Interviewer: The target is Gar1, an H/ACA RNA-protein complex protein from TACK group archaea: MRKIGRIEKVTRSRNFLVKAEGVIFSDPKDAPILSEDLRMLGIVRDVIGPVDSPYLLVKILVPLDKASEFVGKDVYMPSSKKEWRTLSEKIKREF

The starting binder is a nanobody: QVQLQESGGGLVQPGGSLRLSCAASGLTISLYTMSWYRQAPGKERELVATTPPLGASAQYADSVKGRFTISRDNAKNTVSLQMNSLKPEDTAVYYCNLRIYFLERTREYWGQGTQVTVSS

Computed backbone of the complex, before any changes:
Amino acid sequence: MRKIGRIEKVTRSRNFLVKAEGVIFSDPKDAPILSEDLRMLGIVRDVIGPVDSPYLLVKILVPLDKASEFVGKDVYMPSSKKEWRTLSEKIKREF
Amino acid sequence: QVQLQESGGGLVQPGGSLRLSCAASGLTISLYTMSWYRQAPGKERELVATTPPLGASAQYADSVKGRFTISRDNAKNTVSLQMNSLKPEDTAVYYCNLRIYFLERTREYWGQGTQVTVSS
């Protein structure tokens, strides 16, 4: 898990706008975006903005009436598809 | 079977200290938010302290800040609450809580509780 950025706002199109921290190493489309407590908050739809100051456009998967509670929060992304598969399978077994 | 078992409660004088422990079985706590709640007679259950996974900072109720410390021990699969400078208003049953998020679902597990009584 890597801290990828911080939720800056909720957009009118029902997305989080995530200010990315640093370089995006691979195409993040469809990557899960997680809270610090490993709650799945959304899925990356697009990368927008300048190359040196990118934003992630994230489809919100939490209830919309709760979405504003996440503004200002740090968010995390798996470092690889394999890491996400391993993590999610472990959580599923323990859920 | 996920189970949480609290221990370390008891009777203590004001200004004293206690250390509560919560042992988890049926899962590994390292991925999950662990919390302590308390409930005094005739009152609603309230959050006391919480520790998210991933090394995020613990958070505390205002009434216990500076006096209580939550900690994890992943090797023992336990979470603890160090309670210092205890006051009569800390008297309650203390509950361990574990929260699991999976996709869009949430599940919580609770311990049976341990009594803490602060009285002269």
């Amino acid at each position: 898990m890597r801290k990828i950025g911080r939720i800056e706002k909720v957009t009118r199109s029902r997305n989080f706008l995530v200010k990315a921290e640093g370089v995006i190493f691979s195409d993040p489309k469809d990557a899960p975006i997680l809270s610090e407590d490993l709650r799945m908050l959304g899925i990356v739809r697009d990368v927008i903005g300048p190359v040196d100051s990118p934003y992630l456009l994230v489809k919100i998967l939490v209830p919309l009436d709760k979405a504003s509670e996440f503004v200002g929060k740090d968010v995390y992304m798996p470092s690889s598809k394999k890491e996400w598969r391993t993590l999610s399978e472990k959580i599923k077994r323990e859920f | 079977q996920v189970q949480l078992q609290e221990s370390g409660g008891g009777l203590v004088q004001p200004g004293g200290s206690l250390r509560l422990s919560c042992a988890a079985s049926g899962l590994t706590i390292s991925l999950y938010t662990m919390s302590w709640y308390r409930q005094a007679p005739g009152k609603e259950r309230e959050l006391v302290a919480t520790t998210p996974p991933l090394g995020a900072s613990a958070q505390y109720a205002d009434s216990v800040k500076g006096r209580f410390t939550i900690s994890r021990d992943n090797a023992k699969n336990t979470v603890s609450l160090q309670m210092n400078s205890l006051k009569p208003e800390d008297t309650a049953v203390y509950y361990c809580n574990l929260r699991i998020y999976f996709l869009e679902r949430t599940r919580e597990y609770w311990g049976q509780g341990t009594q803490v009584t602060v009285s002269s």

Where do they meet?

Designer: Numbering each chain sequentially, without an antibody scheme, the binder's CDR1 and CDR3 meet a target helix bearing Leu87, Lys90, Ile91 and Glu94, with Phe95 just beyond. CDR2 and binder Tyr101 cover a target loop from Glu36 to Arg39. All structures and outcomes here are computed predictions, not measurements.

Interviewer: What happens with Tyr32Trp and Ile100Val in the binder?

Designer: The variant ranks far worse. Binder Tyr32 starts out against target Ile91, hydrogen-bonding to Glu94, while binder Ile100 touches target Phe95. The variant has no reliable placement, so its contacts cannot show which swap is responsible.

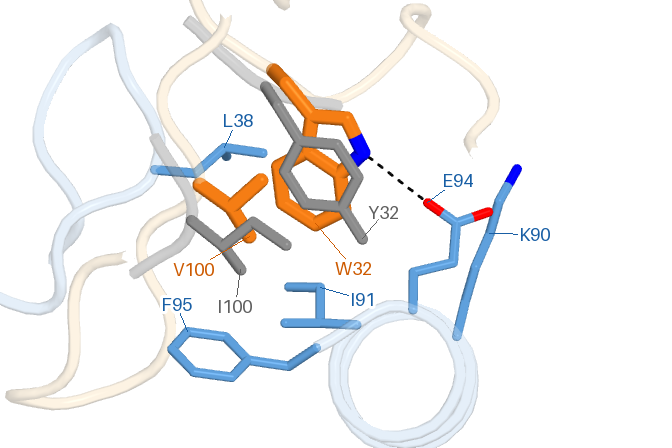
Tyr32Trp and Ile100Val near target Ile91, Glu94 and Phe95, with old side chains gray, new ones orange and target residues blue. Each close-up shows one of several predicted models, with close polar atoms joined by dashes; the discussion ignores those that don't recur across predictions.

Interviewer: And Leu27Arg, Pro52Leu and Leu54Phe?

Designer: Predicted affinity falls. Binder Arg27 adds a hydrogen bond to the backbone of target Glu94, and binder Leu52 stays against target Glu36. But binder Leu54 sits among target Met1, Leu38 and Tyr76, whereas phenylalanine reaches only Glu36 and Leu38. Binder Thr28 also loses its backbone bond to target Glu94. Leaving that hydrophobic patch may contribute.

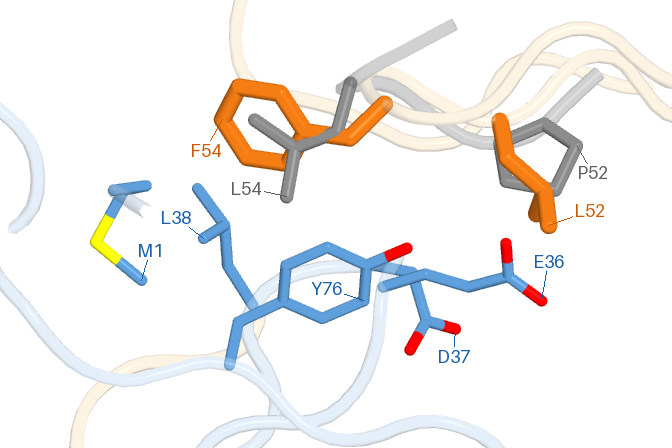
Leu54Phe and Pro52Leu with target Met1, Glu36, Leu38 and Tyr76.

Interviewer: What about Leu31Phe?

Designer: It ranks worse. Both side chains lie against target Leu38, Leu87 and Lys90, so the contacts do not explain it. Perhaps a flat ring fits between loop and helix less well than branched leucine.

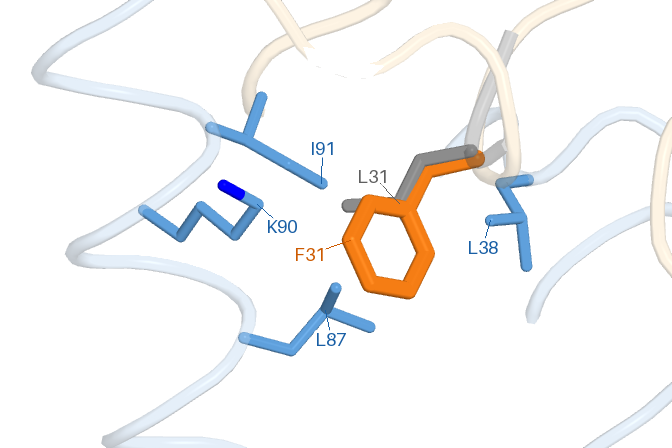
Leu31Phe among target Leu38, Leu87, Lys90 and Ile91.

Interviewer: How do Phe102Tyr and Arg105Leu fare?

Designer: Predicted affinity rises, and this variant replaces the start as the working design. The binder's ring at 102 still rests on target Ile91, Lys92 and Phe95, and its residue 105 still meets target Phe95. Leucine may suit that aromatic neighbor better than charged arginine, but neither swap is tested alone.

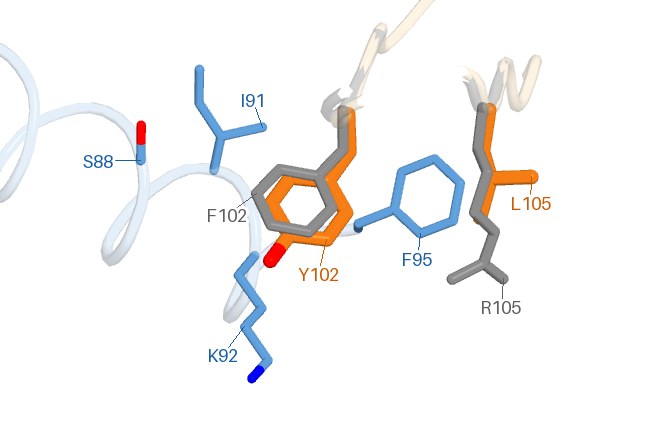
Phe102Tyr and Arg105Leu beside target Ser88, Ile91, Lys92 and Phe95.

Interviewer: What does Tyr32Lys do?

Designer: It ranks better and joins the working design. Lysine gives up tyrosine's contact with target Ile91 and turns the hydrogen bond to target Glu94 into a salt bridge, so charge pairing is a plausible reason. Elsewhere, binder Leu103 gains a backbone-to-backbone hydrogen bond with target Met40 and contact with target Trp84. Binder Gln59 bonds to target Glu36, while binder Tyr109 releases the backbone of target Phe95.

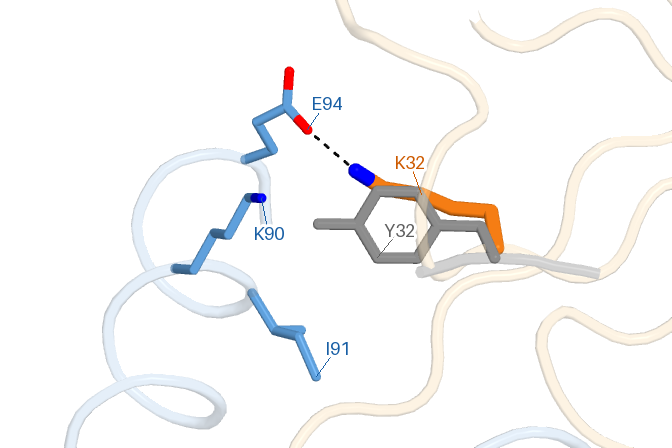
Tyr32Lys with target Lys90, Ile91 and Glu94.

Interviewer: And Leu27Phe, Leu54Gly and Ile100Leu?

Designer: That variant is inferior by the score. Binder positions 27 and 100 keep their target partners, Glu94 and Phe95. Glycine, lacking a side chain, loses leucine's hold on target Met1, Glu36, Leu38 and Tyr76. The binder shifts, its Leu31 leaves target Leu87 and Lys90, and its Lys32 approaches the like charge of that Lys90. This suggests an anchoring role for binder Leu54, without isolating it.

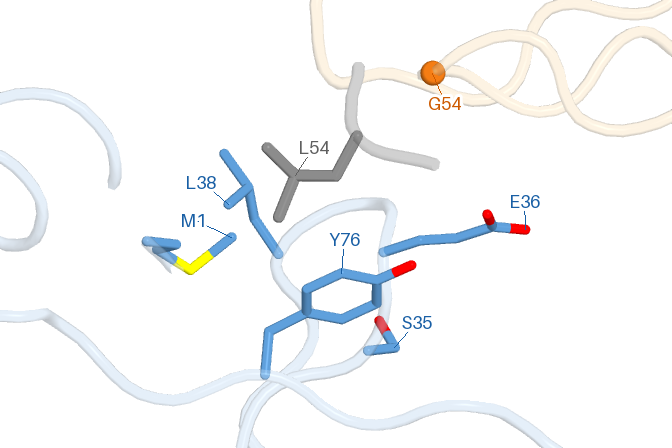
Leu54Gly with target Met1, Glu36, Leu38 and Tyr76.

Interviewer: What about Leu31Phe in the present working design?

Designer: Predicted affinity is lower again. Binder Leu31 now touches target Ile91 as well as Leu38, Leu87 and Lys90, and phenylalanine loses Ile91. Shape seems to matter more here than hydrophobic bulk.

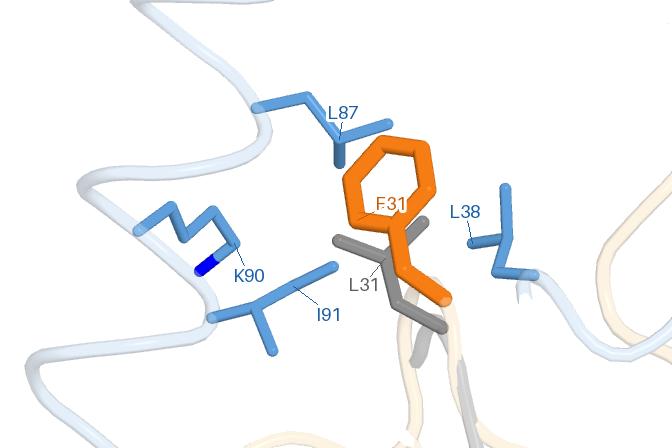
Leu31Phe beside target Leu38, Leu87, Lys90 and Ile91.

Interviewer: How about Pro52Tyr, Glu104Thr and Thr106Arg?

Designer: Together they are predicted to stabilize the complex, and all three carry forward. Binder Tyr52 covers target Glu36 and Asp37 as proline does. Binder Thr104 only grazes target Leu61, which glutamate rests against, and binder position 106 stays marginal. Elsewhere, binder Arg99 gains a salt bridge to target Asp37, and binder Ala56 and Tyr102 gain packing, though some hydrogen bonds to the acidic loop disappear. A more positive binder may suit that loop, but the credit cannot be divided.

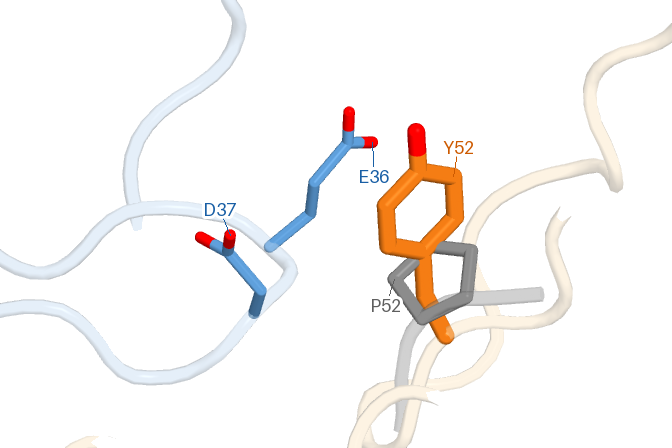
Pro52Tyr with target Glu36 and Asp37.

Interviewer: What does Tyr101Lys do?

Designer: Predicted affinity falls sharply. Binder Tyr101 lies across target Asp37 and Arg39, and with lysine no dependable complex emerges. A neutral ring can rest against both charges, whereas lysine might lose that broad contact and repel the arginine.

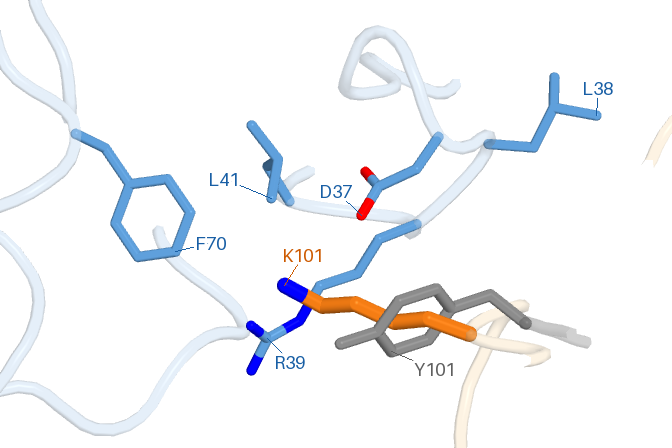
Tyr101Lys laid onto the earlier design's pose, near target Asp37, Leu38 and Arg39.

Interviewer: And Tyr52Arg?

Designer: It ranks about the same, so tyrosine stays. Arginine keeps contact with target Glu36 and Asp37 and forms a salt bridge to Asp37, but binder Arg99 loses its own bridge there. One bridge may simply replace another, and new hydrogen bonds nearby bring no clear net gain.

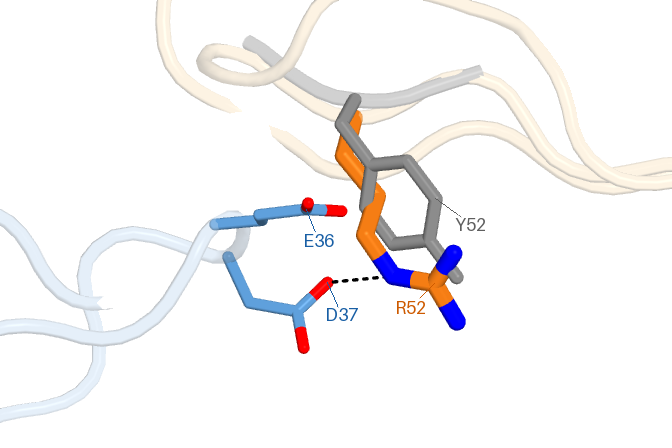
Tyr52Arg beside target Glu36 and Asp37.

Interviewer: What happens with Leu103Val and Leu105Ile?

Designer: The variant ranks far worse. Binder Ile105 still meets target Phe95, but binder Val103 loses both the backbone bond with target Met40 and the contact with target Trp84. Valine is shorter and branches next to the backbone, which could explain both losses, although either swap may contribute.

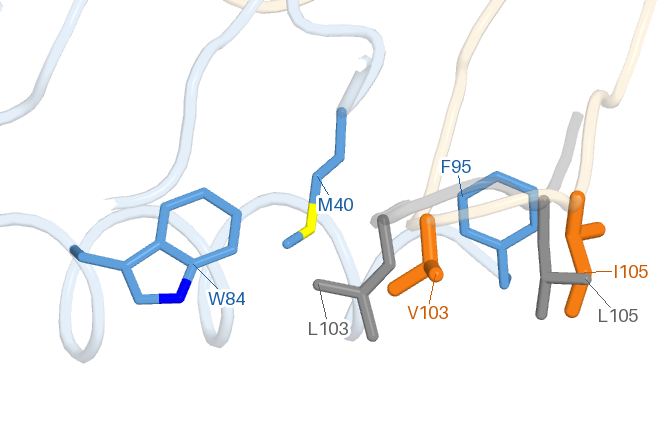
Leu103Val and Leu105Ile with target Met40, Trp84 and Phe95.

Interviewer: How do Lys32Arg and Ile100Leu fare?

Designer: Predicted affinity is much lower. Arginine preserves the salt bridge to target Glu94, and leucine keeps target Phe95 but loses Ile91. Binder Leu31 also leaves target Ile91, and binder Thr28 loses its packing and backbone bond with target Glu94. Even these conservative swaps appear, together, to loosen the fit along the helix.

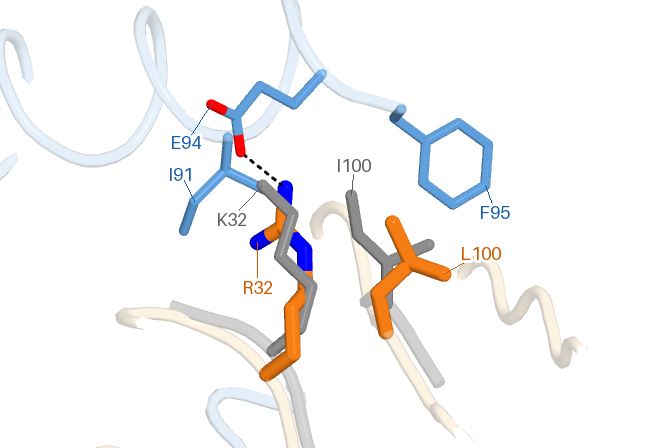
Ile100Leu and Lys32Arg near target Ile91, Glu94 and Phe95.

Interviewer: And Thr104Met, Arg106Ile and Arg107Val?

Designer: They are predicted to destabilize the complex greatly. Binder Met104 gains contact with target Leu61, while binder Ile106 has no lasting partner. Binder Val107 still touches target Phe95 but cannot make arginine's hydrogen bond to its backbone. CDR1 also loses packing on target Ile91 and Glu94. The missing bond or the reduced positive charge could be responsible.

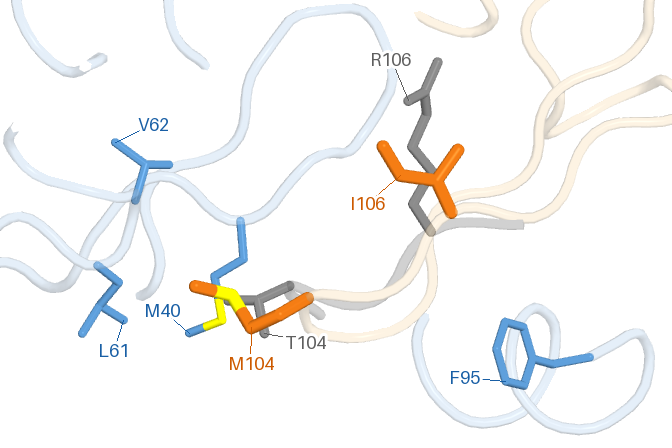
Thr104Met and Arg106Ile with target Met40, Leu61 and Phe95.

Interviewer: What about Thr28Arg, Thr33Ile and Tyr101Ile?

Designer: That variant is far inferior by the score. Binder Thr28 grips target Glu94 through both backbone and side chain, and arginine makes no steady contact. The binder docks differently, its residue 33 moving from the edge of target Asp37 to graze Ile43, and its residue 101 leaving target Asp37 and Arg39 for Pro32 and Trp84. Disturbing helix and loop contacts together probably unseats it.

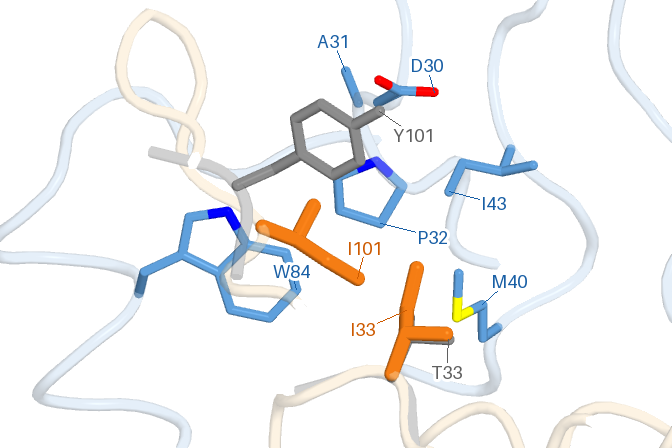
Tyr101Ile and Thr33Ile near target Pro32, Ile43 and Trp84, with the old binder laid onto the new pose.

Interviewer: How about Leu31Tyr and Pro53Tyr?

Designer: Predicted affinity falls. Binder Tyr31 keeps target Leu87 and Lys90 but loses Leu38 and Ile91, while binder Tyr53 keeps target Leu38 and loses Asp37. This agrees with rings fitting poorly at 31, though replacing rigid proline may also cost something.

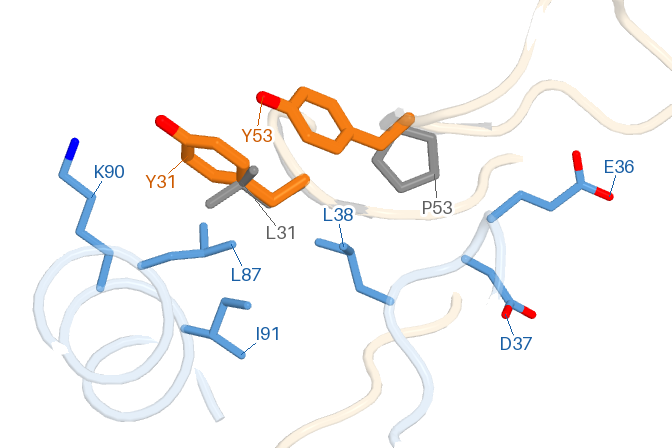
Leu31Tyr and Pro53Tyr among target Asp37, Leu38, Leu87, Lys90 and Ile91.

Interviewer: What do Tyr101Ser and Tyr102Gly do?

Designer: The pair ranks far worse. Binder Tyr101 covers target Asp37 and Arg39, and binder Tyr102 spans target Ser88, Ile91, Lys92 and Phe95. Without the rings the binder cannot be placed with confidence, presumably because so much contact surface is gone.

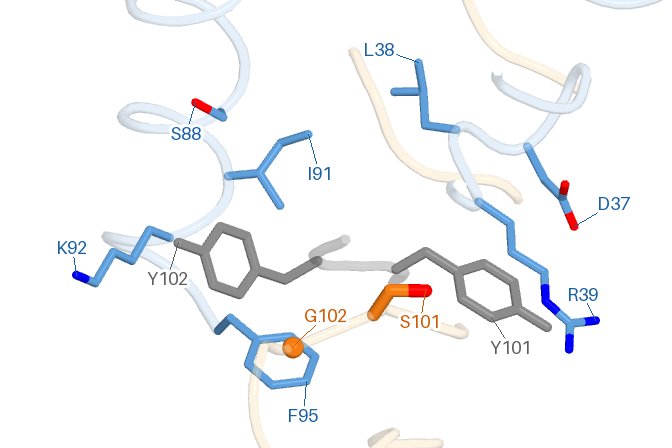
Tyr101Ser and Tyr102Gly laid onto the earlier design's pose, near target Asp37, Arg39, Ile91 and Phe95.

Interviewer: And Pro53Tyr, Tyr101Trp and Leu105Val?

Designer: Predicted affinity falls steeply. The old residues touch target Asp37, Leu38, Arg39 and Phe95, and the variant finds no convincing arrangement. Being aromatic may not be enough at binder position 101, but the accompanying swaps leave that uncertain.

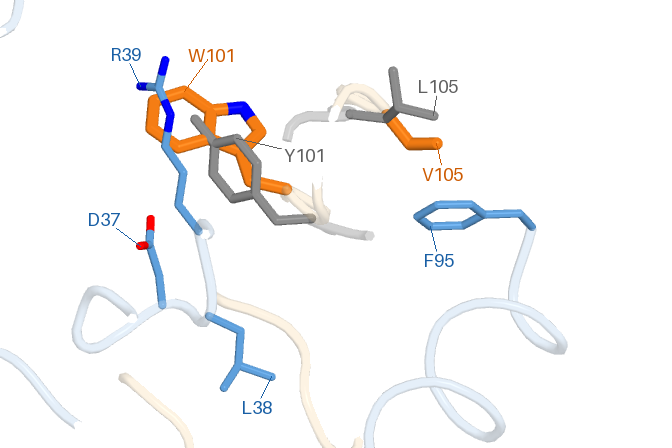
Tyr101Trp and Leu105Val with target Asp37, Leu38, Arg39 and Phe95.

Interviewer: Which design ranks best overall?

Designer: The working design, with Tyr32Lys, Pro52Tyr, Phe102Tyr, Glu104Thr, Arg105Leu and Thr106Arg, ranks far better than the start, and its interface is confidently predicted. Its sequence is: QVQLQESGGGLVQPGGSLRLSCAASGLTISLKTMSWYRQAPGKERELVATTYPLGASAQYADSVKGRFTISRDNAKNTVSLQMNSLKPEDTAVYYCNLRIYYLTLRREYWGQGTQVTVSS

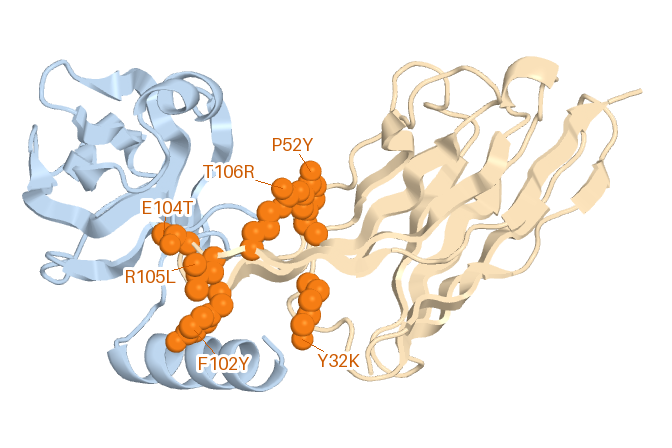
The whole final complex, with the target pale blue, the binder pale orange and side chains that differ from the start as orange spheres.

Interviewer: What does this target want from a binder?

Designer: Along the helix, the predictions favor binder Thr28 and Lys32 as polar partners for target Glu94, with binder Leu31 fitted between helix and loop. They favor covering target Ile91 and Phe95 with the binder's aliphatic Ile100 and Leu105 and aromatic Tyr102, while its Arg107 bonds to the target backbone.

Along the loop, they favor binder Leu54 on the hydrophobic patch, binder Tyr101 across target Asp37 and Arg39, and binder Leu103 beside target Met40 and Trp84. An arginine at binder position 99 or 52 can pair with target Asp37.

Single swaps argue against phenylalanine at binder position 31 and lysine at 101. Less certainly, because the swaps come in groups, the predictions also disfavor shrinking binder residues 54, 102 or 103, reshaping its Ile100, and removing its arginines at 106 and 107.